# Editing a minibinder against a DUF1828 domain-containing protein

The binder covers a surface that runs from a group of strands, across several loops, to a helix of its target, a DUF1828 domain-containing protein from Companilactobacillus. The strands offer a mix of hydrophobic and polar side chains, while the helix and nearby loops carry several acidic ones.

Target sequence, possibly one domain of the protein: MDTVEMRKAYFEWLRENEKYTELSTNSIRIETPFLDNSLEHIVLYVTNDNPKIIITDNGRTLDNLETHGFTFKIGSPRYILLHSILKMFDLDIFDGEVHIECMEEDFPFAKQKILQGLIRINDLTFLNDVD

Starting binder, 93 residues: GLADLLYAHAERALRRESRELMRQAGEAVERGAPLAEIAALLEQLRAVKRALDDLPDVPQDVETFLASLVERNGPRYERLVRRVRDRARRRRR

Here is the predicted structure of the unmutated complex.
């Protein structure tokens, strides 16, 4: 087993399995190989909000949880956990969209943060119906 | 621009509709609803999924795409398209 070959194989797989689509203006749609709890690809949008960019899930994560009956009442355990995850990964919510704002050069790290946060938020579906 | 906002809001609205229809169909099956009711829900789901499949082909002409959804599918899509346009007019910040 060769560490160089293993790293190369995974990096090439990531490159082949992400799809970047330039939309009609200053925005990019990224279909990632990371999965939500419905086993669908997590999709990100990157928009230019000069001088910064915004990376957003377009509301998909919280919309999906809401549709399956998961609510986030202020003070509830789910609400507290959601906001702990947001703080952990420097994320915010606007109009149901989970997002992160960064300078363009910080895109790779910001993308990694929002992906980890979205996966954690998806896992809130495993929280039992308790207090 | 506005076209960017329309695409993103259209995709979100169609995905919300798809998920809601799937949930309604599942509940209908669990309660033993008539086959006609389940079939109607699945036909609506098929129409939404077809619209989602077409959406990546229209990023430059989302307005025409939305108009065609209303013409083909009627009042349900009128409300959906109205919400999409209203959201696109509001500033994202």
């Amino acid at each position: 087993m060769d560490t160089v070959e293993m790293r190369k194989a995974y990096f090439e797989w990531l490159r082949e399995n992400e799809k970047y689509t330039e939309l009609s203006t200053n925005s990019i749609r990224i279909e990632t190989p990371f999965l939500d709890n419905s086993l669908e690809h997590i999709v990100l949008y990157v928009t230019n909000d000069n001088p910064k960019i915004i990376i957003t899930d377009n509301g998909r994560t919280l919309d999906n949880l809401e549709t399956h009956g998961f609510t986030f009442k202020i003070g509830s355990p789910r609400y507290i956990l959601l906001h702990s995850i947001l703080k952990m990964f420097d994320l915010d919510i606007f109009d149901g969209e989970v997002h992160i704002e960064c300078m363009e050069e910080d895109f790779p790290f910001a993308k990694q943060k929002i992906l980890q946060g979205l996966i954690r938020i998806n896992d809130l579906t495993f929280l039992n119906d308790v207090d | 621009g506005l076209a960017d906002l329309l695409y993103a809001h259209a995709e979100r609205a169609l995905r919300r509709e798809s998920r809601e229809l799937m949930r309604q169909a599942g509940e209908a099956v669990e309660r033993g609803a008539p086959l006609a009711e389940i079939a109607a829900l699945l036909e609506q789901l098929r129409a939404v999924k077809r619209a989602l499949d077409d959406l990546p082909d229209v990023p430059q002409d989302v307005e025409t795409f939305l108009a065609s959804l209303v013409e083909r599918n009627g009042p349900r899509y009128e409300r959906l398209v109205r919400r999409v346009r209203d959201r696109a007019r509001r500033r994202r910040r």

All structures and binding effects here come from computation, not from experiment.

At the start, the binder's first helix makes most of the contacts, from target S24 at one end to target T67 at the other, and its fourth helix reaches target D95 and E97. Each candidate is made from, and compared with, the template, meaning the best design up to that point. Edits always name binder positions.

## Candidate 1: P56R, Q60L and R93Q

Problem: What happens when P56R in helix 2 is combined with the loop edits Q60L and R93Q?

Solution: The candidate is predicted to bind better and becomes the template. Binder P56 has no lasting contact, whereas R56 forms a salt bridge with target E31 and a backbone hydrogen bond to target R29, despite their like charges. Binder Q60 and R93 only graze target S24 and F94, and their replacements make no stable contact.

The binder also shifts: its Y7 gains a hydrogen bond to target R29, and its E11 leaves target R29 and Y45 for N58. The new salt bridge may help, but the credit cannot be divided among the edits.

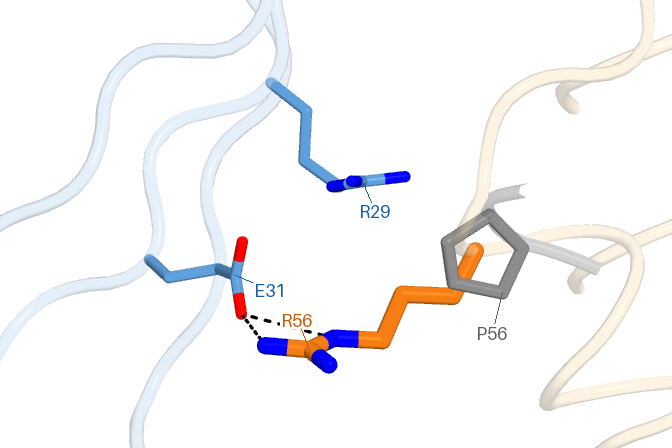
P56R beside target R29 and E31, with the old side chain gray, the new one orange and target residues blue. The close-ups each come from a single predicted structure, whose polar contacts are dashed; some don't hold up in repeat predictions, and the text doesn't count them.

## Candidate 2: R12V

Problem: How does R12V, in helix 1, affect the interface?

Solution: Predicted affinity decreases sharply, and the template keeps R12. This arginine lies against target N58, pairs with target D63 and hydrogen-bonds to the backbone of target D95. With valine, the binder cannot be placed reliably. A short, nonpolar side chain probably cannot replace one that ties a target helix and two loops together.

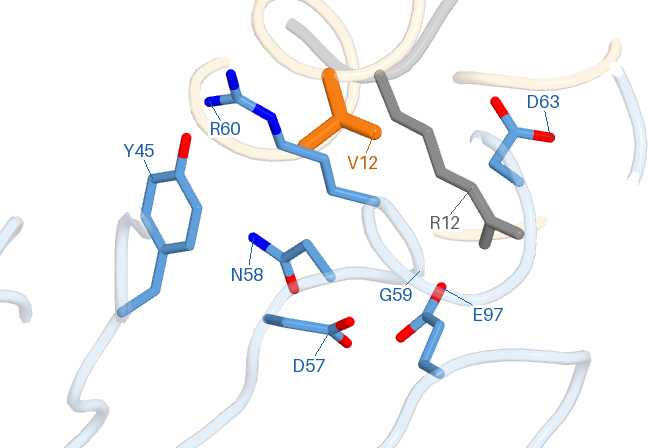
R12V with target Y45, D57, N58, G59, R60, D63 and E97.

## Candidate 3: L5H

Problem: What does L5H do near the start of helix 1?

Solution: The modelled interface improves, so H5 enters the template. Leucine has no persistent partner, but histidine rests against T47 on a target strand. Next door, binder D4 gains hydrogen bonds to target N26 while losing one to S27. A flat, polar ring may suit this partly polar surface and help seat the end of the helix.

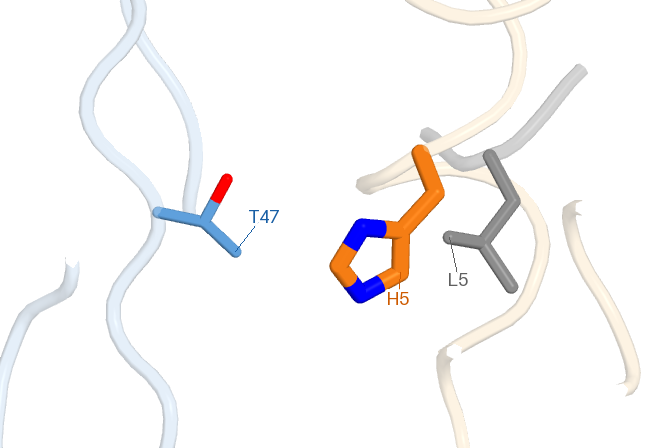
L5H beside target T47.

## Candidate 4: Y7F

Problem: What follows when Y7F removes a hydroxyl from helix 1?

Solution: The edit is predicted to be harmful and is not kept. Both rings sit against target L23 and Y45, but only tyrosine hydrogen-bonds to target R29. Binder D4 also loses bonds to target N26 and S27, and binder R91 parts from target E97. In this template, these polar losses may outweigh the new contacts elsewhere.

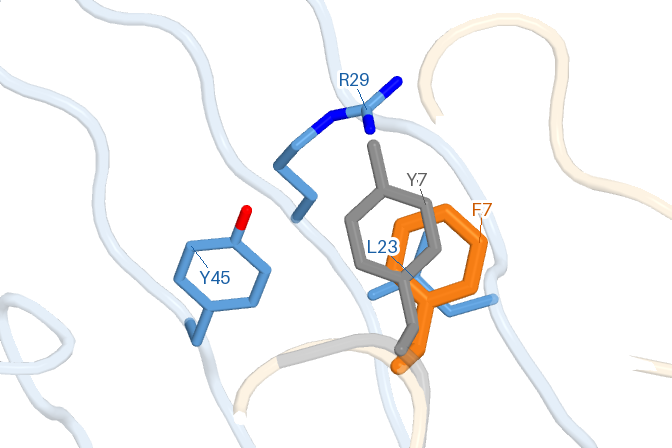
Y7F among target L23, R29 and Y45.

## Candidate 5: R15E and R16E

Problem: How does the design respond to charge reversal by R15E and R16E in helix 1?

Solution: The modelled interaction gets much weaker, and the template stands. Both arginines form salt bridges with target D63, and binder R15 also touches target R60 and bonds to the backbone of target N58. The double glutamate has no dependable placement. Repulsion from D63 is a likely cause, though this pair cannot show each edit's share.

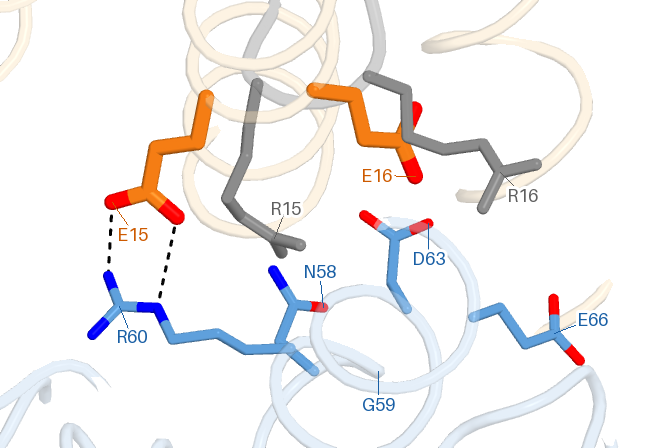
R15E and R16E with target N58, G59, R60, D63 and E66.

## Candidate 6: R15F

Problem: What is the effect of an aromatic ring, introduced by R15F?

Solution: This candidate is predicted to bind worse, so R15 stays. Phenylalanine leans on target E40 and R60, but loses arginine's salt bridge to target D63 and its hydrogen bond to the N58 backbone. Binder D4 also lets go of target N26. Bulk alone seems a poor substitute for those polar links.

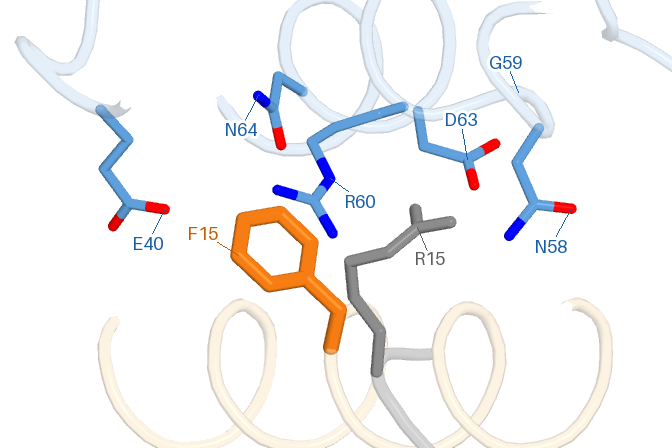
R15F with target E40, N58, G59, R60, D63 and N64.

## Candidate 7: R56T

Problem: How does R56T, in helix 2, fare?

Solution: Predicted affinity decreases, and the template is unchanged. Binder R56 pairs with target E31, although it lies near the positive target K19. Threonine makes no lasting contact, and binder D4 again loses target N26. Arginine's reach and charge appear to be worth some nearby repulsion.

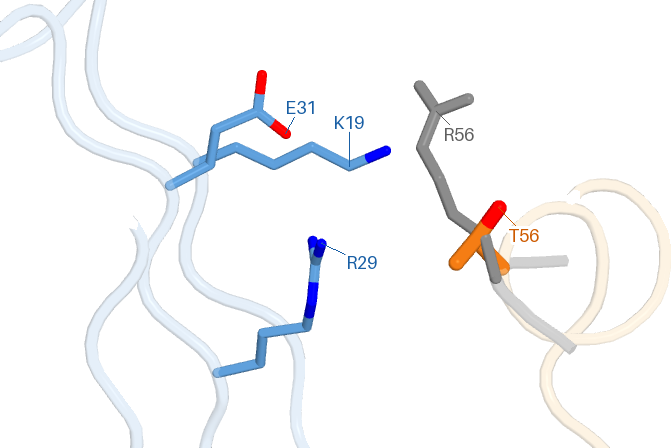
R56T near target K19, R29 and E31.

## Candidate 8: R16E

Problem: What does R16E do on its own?

Solution: The modelled interface deteriorates, and R16 is retained. Glutamate gives up arginine's close contact and salt bridge with target D63. Binder R12 loses its bridge to D63 too, although binder R19 picks one up. An acid probably sits badly opposite this acidic helix. The predicted loss is smaller than in candidate 5, suggesting that R15E adds damage there.

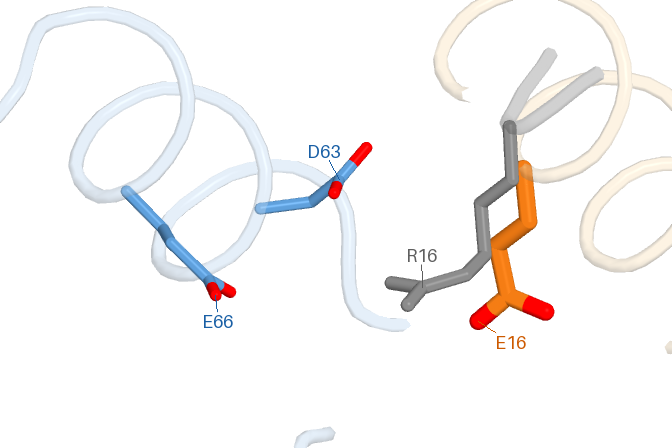
R16E opposite target D63 and E66.

## Candidate 9: R92A

Problem: What comes of shortening a helix 4 side chain with R92A?

Solution: The edit is predicted to be helpful and joins the template. Binder R92 pairs with target E97 in the starting design, but by now it has no regular partner, and neither does alanine. Neighbouring binder R91 gains contact with target F94 and a salt bridge to D95. Any benefit is probably indirect.

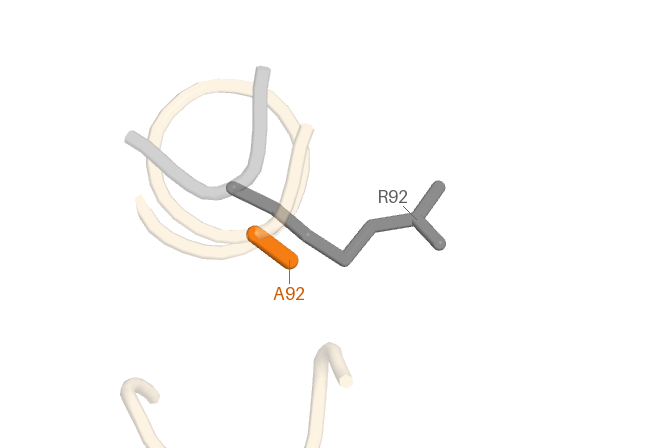
R92A, with no target residue close enough to be drawn.

## Candidate 10: D4V, Y7H and R56K

Problem: How do D4V and Y7H in helix 1 work together with R56K in helix 2?

Solution: The candidate is predicted to bind far worse and is set aside. In the template, binder D4 hydrogen-bonds to target S24, N26 and S27, binder Y7 meets target L23, Y45 and R29, and binder R56 just brushes target R29. The edited binder finds no reliable position. Valine lacks aspartate's polar group and histidine is less hydrophobic than tyrosine, but no single edit can be blamed.

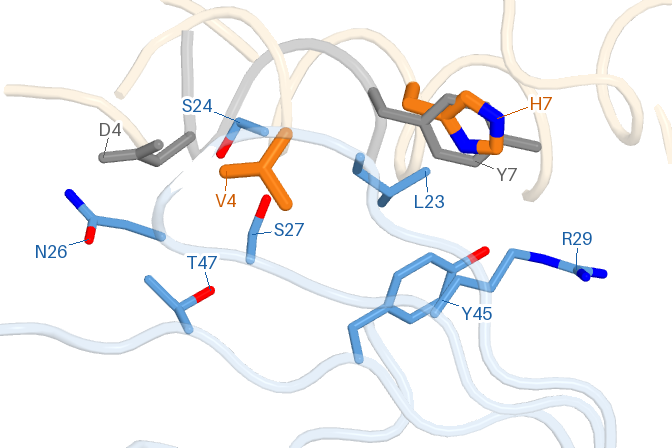
D4V and Y7H with target L23, S24, N26, S27, R29, Y45 and T47.

## Candidate 11: R19S

Problem: What happens with R19S, farther along helix 1?

Solution: Predicted affinity increases, and S19 is carried forward. Arginine hydrogen-bonds to target N64 and rests on target T67, while serine only skims T67. The contacts do not explain the gain, since the edit removes interactions without adding any.

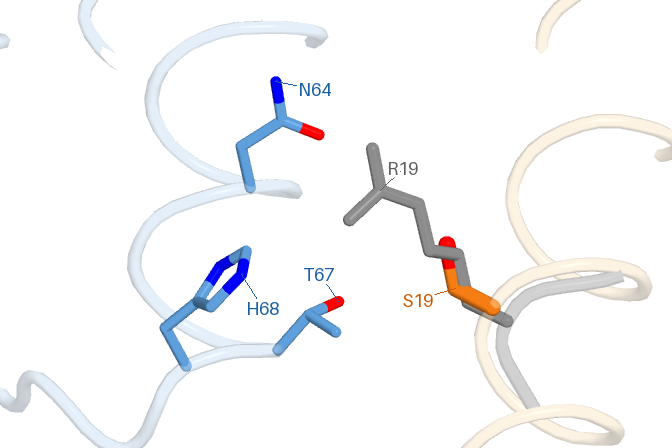
R19S beside target N64, T67 and H68.

## Candidate 12: Y7F and H9A

Problem: What results from pairing Y7F with H9A in helix 1?

Solution: The modelled interaction gets stronger, and both edits enter the template. Binder F7 stays against target L23 and Y45 without the hydrogen bond to R29. Alanine drops binder H9's faint contact with target E97. Elsewhere, binder H5 regains target T47 and binder R87 bonds to the target D95 backbone, while binder R91 leaves target F94 and D95.

Y7F alone is predicted to be harmful in candidate 4, so H9A may be responsible. However, the template has since gained R92A and R19S, and H9A is not tested alone.

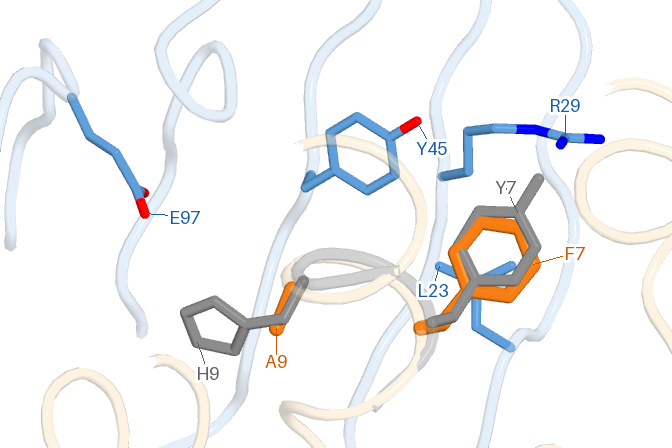
Y7F and H9A with target L23, R29, Y45 and E97.

## Candidate 13: H5Y, S19R and V62A

Problem: What is the joint effect of H5Y and S19R in helix 1 and V62A in helix 3?

Solution: The modelled interface deteriorates greatly, and none of the edits is kept. Binder Y5 touches target T47, as histidine does. Binder R19 recovers target N64 and T67 but comes near the positive target R60. Position 62 has no stable contact either way, and binder F7 loses target Y45. Restoring R19 may contribute, given candidate 11, but the effects cannot be separated.

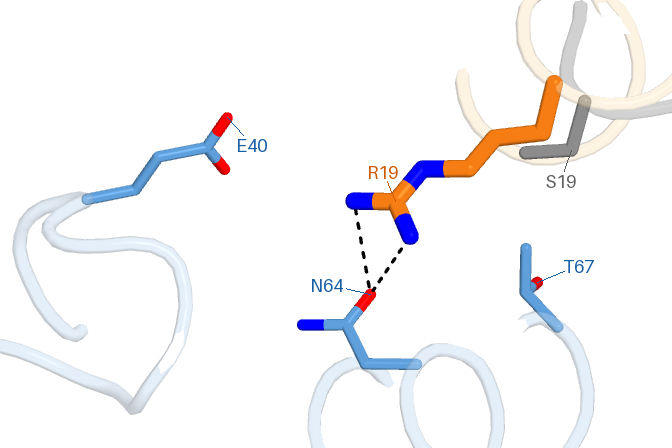
S19R near target E40, N64 and T67.

## Candidate 14: H5M and R16V

Problem: How does helix 1 respond to the nonpolar pair H5M and R16V?

Solution: Together they are predicted to be very harmful, so the template stays. Methionine makes only glancing contact with target T47, where histidine sits closely. Valine still touches target D63 but cannot form arginine's salt bridges to D63 and E66. Binder D4 also loses hydrogen bonds to target N26. Either edit, or both, could account for the result.

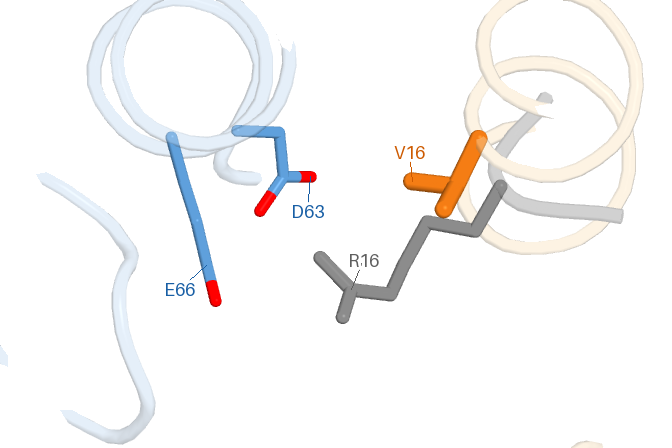
R16V opposite target D63 and E66.

## Candidate 15: D4Y

Problem: What does the larger side chain of D4Y do at the start of helix 1?

Solution: The modelled interaction gets weaker, and D4 remains. Tyrosine spreads over target L23, S27, Y45 and T47, giving up aspartate's hydrogen bonds to target S24, N26 and S27. Binder H5 loses target T47. The broader contact apparently does not repay the lost bonds.

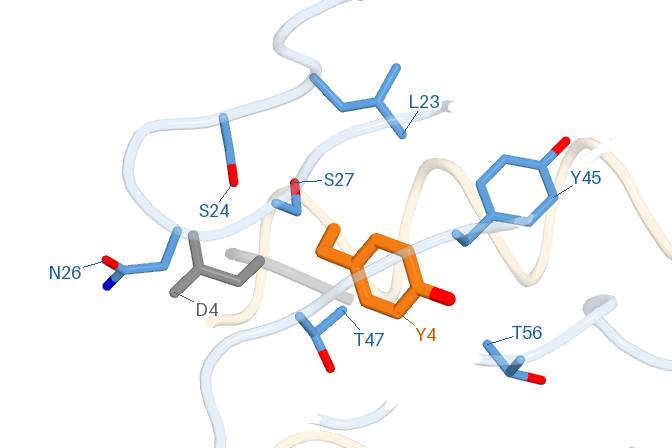
D4Y among target L23, S24, N26, S27, Y45, T47 and T56.

## Candidate 16: H5A

Problem: What changes when H5A trims position 5 to a methyl group?

Solution: Predicted affinity decreases steeply, and H5 is kept. Alanine loses histidine's contact with target T47, and binder D4 loses its hold on target N26. This roughly mirrors candidate 3, suggesting that histidine both touches the target and helps position its neighbour.

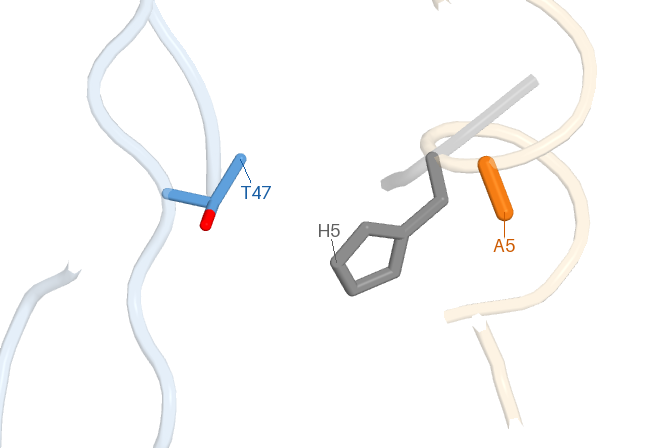
H5A beside target T47.

## Candidate 17: D4S

Problem: How does a small, neutral, polar residue fare in D4S?

Solution: The candidate is predicted to bind much worse and is dropped. Serine only grazes target S24, S27 and T47, keeping none of aspartate's hydrogen bonds. Polarity alone seems insufficient. The predicted loss exceeds that of D4Y, perhaps because tyrosine offers some compensating contact.

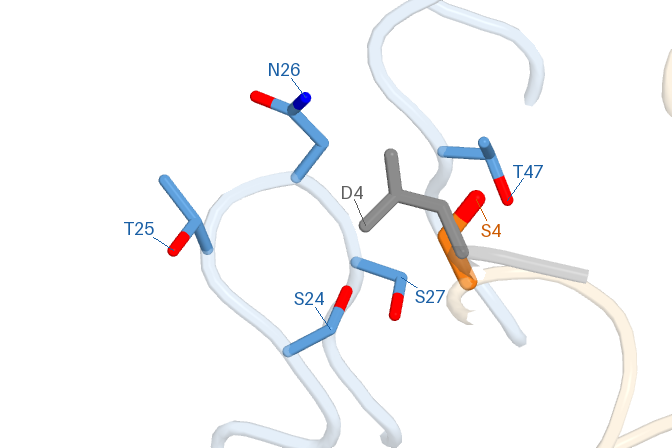
D4S with target S24, T25, N26, S27 and T47.

## Candidate 18: R15K

Problem: What happens when R15K changes the side chain but keeps its charge?

Solution: The edit is predicted to be harmful, leaving the template as it is. Lysine pairs with target E40, close to the positive target R60, instead of linking to target D63 and the N58 backbone. Binder E11 swings from target N58 to R29 and Y45, and binder F7 loses target Y45. Arginine's branched tip probably bridges partners that lysine's single amino group cannot.

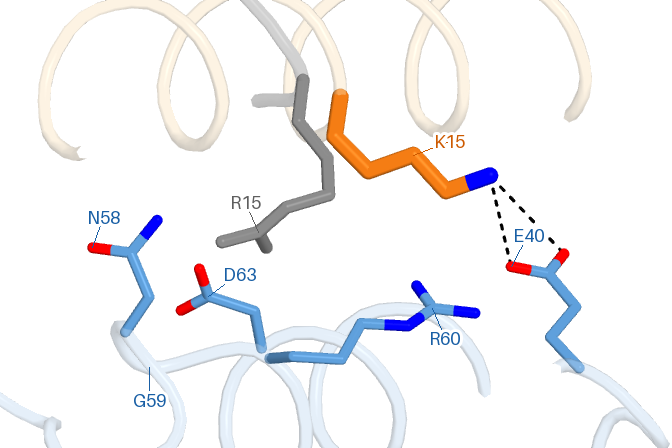
R15K with target E40, N58, G59, R60 and D63.

## Candidate 19: R15Q

Problem: What is the effect of a neutral amide, introduced by R15Q?

Solution: The modelled interface deteriorates severely, and R15 stays. Glutamine still lies against target R60, but loses the links to target D63 and N58. Binder E11 and F7 change contacts as they do with lysine. Losing the charge may explain why this is more costly than R15K, although uncharged phenylalanine also costs less, perhaps through its larger contact surface.

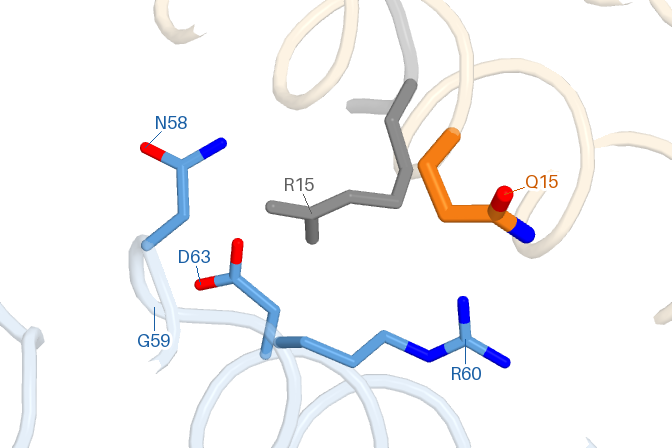
R15Q with target N58, G59, R60 and D63.

## The resulting design

Candidate 12 is the best overall. It carries L5H, Y7F, H9A, R19S, P56R, Q60L, R92A and R93Q, and is predicted to bind far better than the starting design, with a confidently modelled interface.

Final binder: GLADHLFAAAERALRRESSELMRQAGEAVERGAPLAEIAALLEQLRAVKRALDDLRDVPLDVETFLASLVERNGPRYERLVRRVRDRARRRAQ

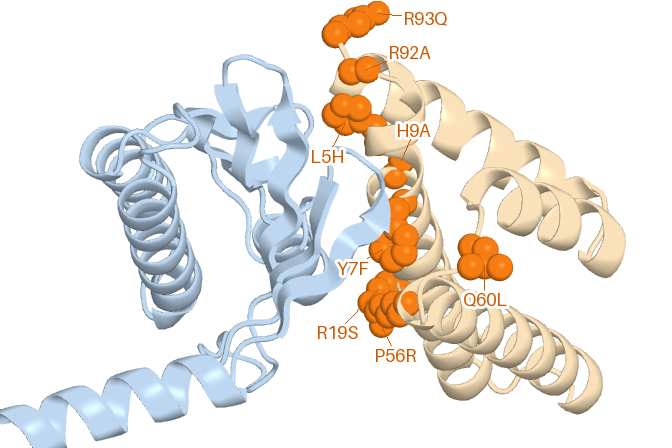
The whole final complex, with the target pale blue, the binder pale orange and side chains that differ from the start as orange spheres.

## What this target wants from a binder

The predictions favor an interface carried by helix 1. At its start, they favor aspartate at binder position 4 for hydrogen bonds to target S24, N26 and S27, and histidine at 5 against target T47. Binder position 7 holds an aromatic ring against target L23 and Y45, with the choice of tyrosine or phenylalanine depending on the surrounding sequence. Binder A8 and E11 hydrogen-bond to target N58.

Farther along, the predictions favor arginines at binder positions 12, 15 and 16, converging on target D63. R12 also reaches the target D95 backbone, R15 the N58 backbone, and R16 the side chain of E66. Beyond helix 1, arginine is preferred to threonine at binder position 56. Binder V58 touches target L23, and binder R87, R90 and R91 meet target F94, D95 and E97, though these positions are not edited.

The predictions argue against acids facing target D63, against shrinking binder positions 4, 5 or 12, and against replacing R15, even with lysine. They do not reward positive charge everywhere: serine at binder position 19 and alanine at 92 are both favored over arginine.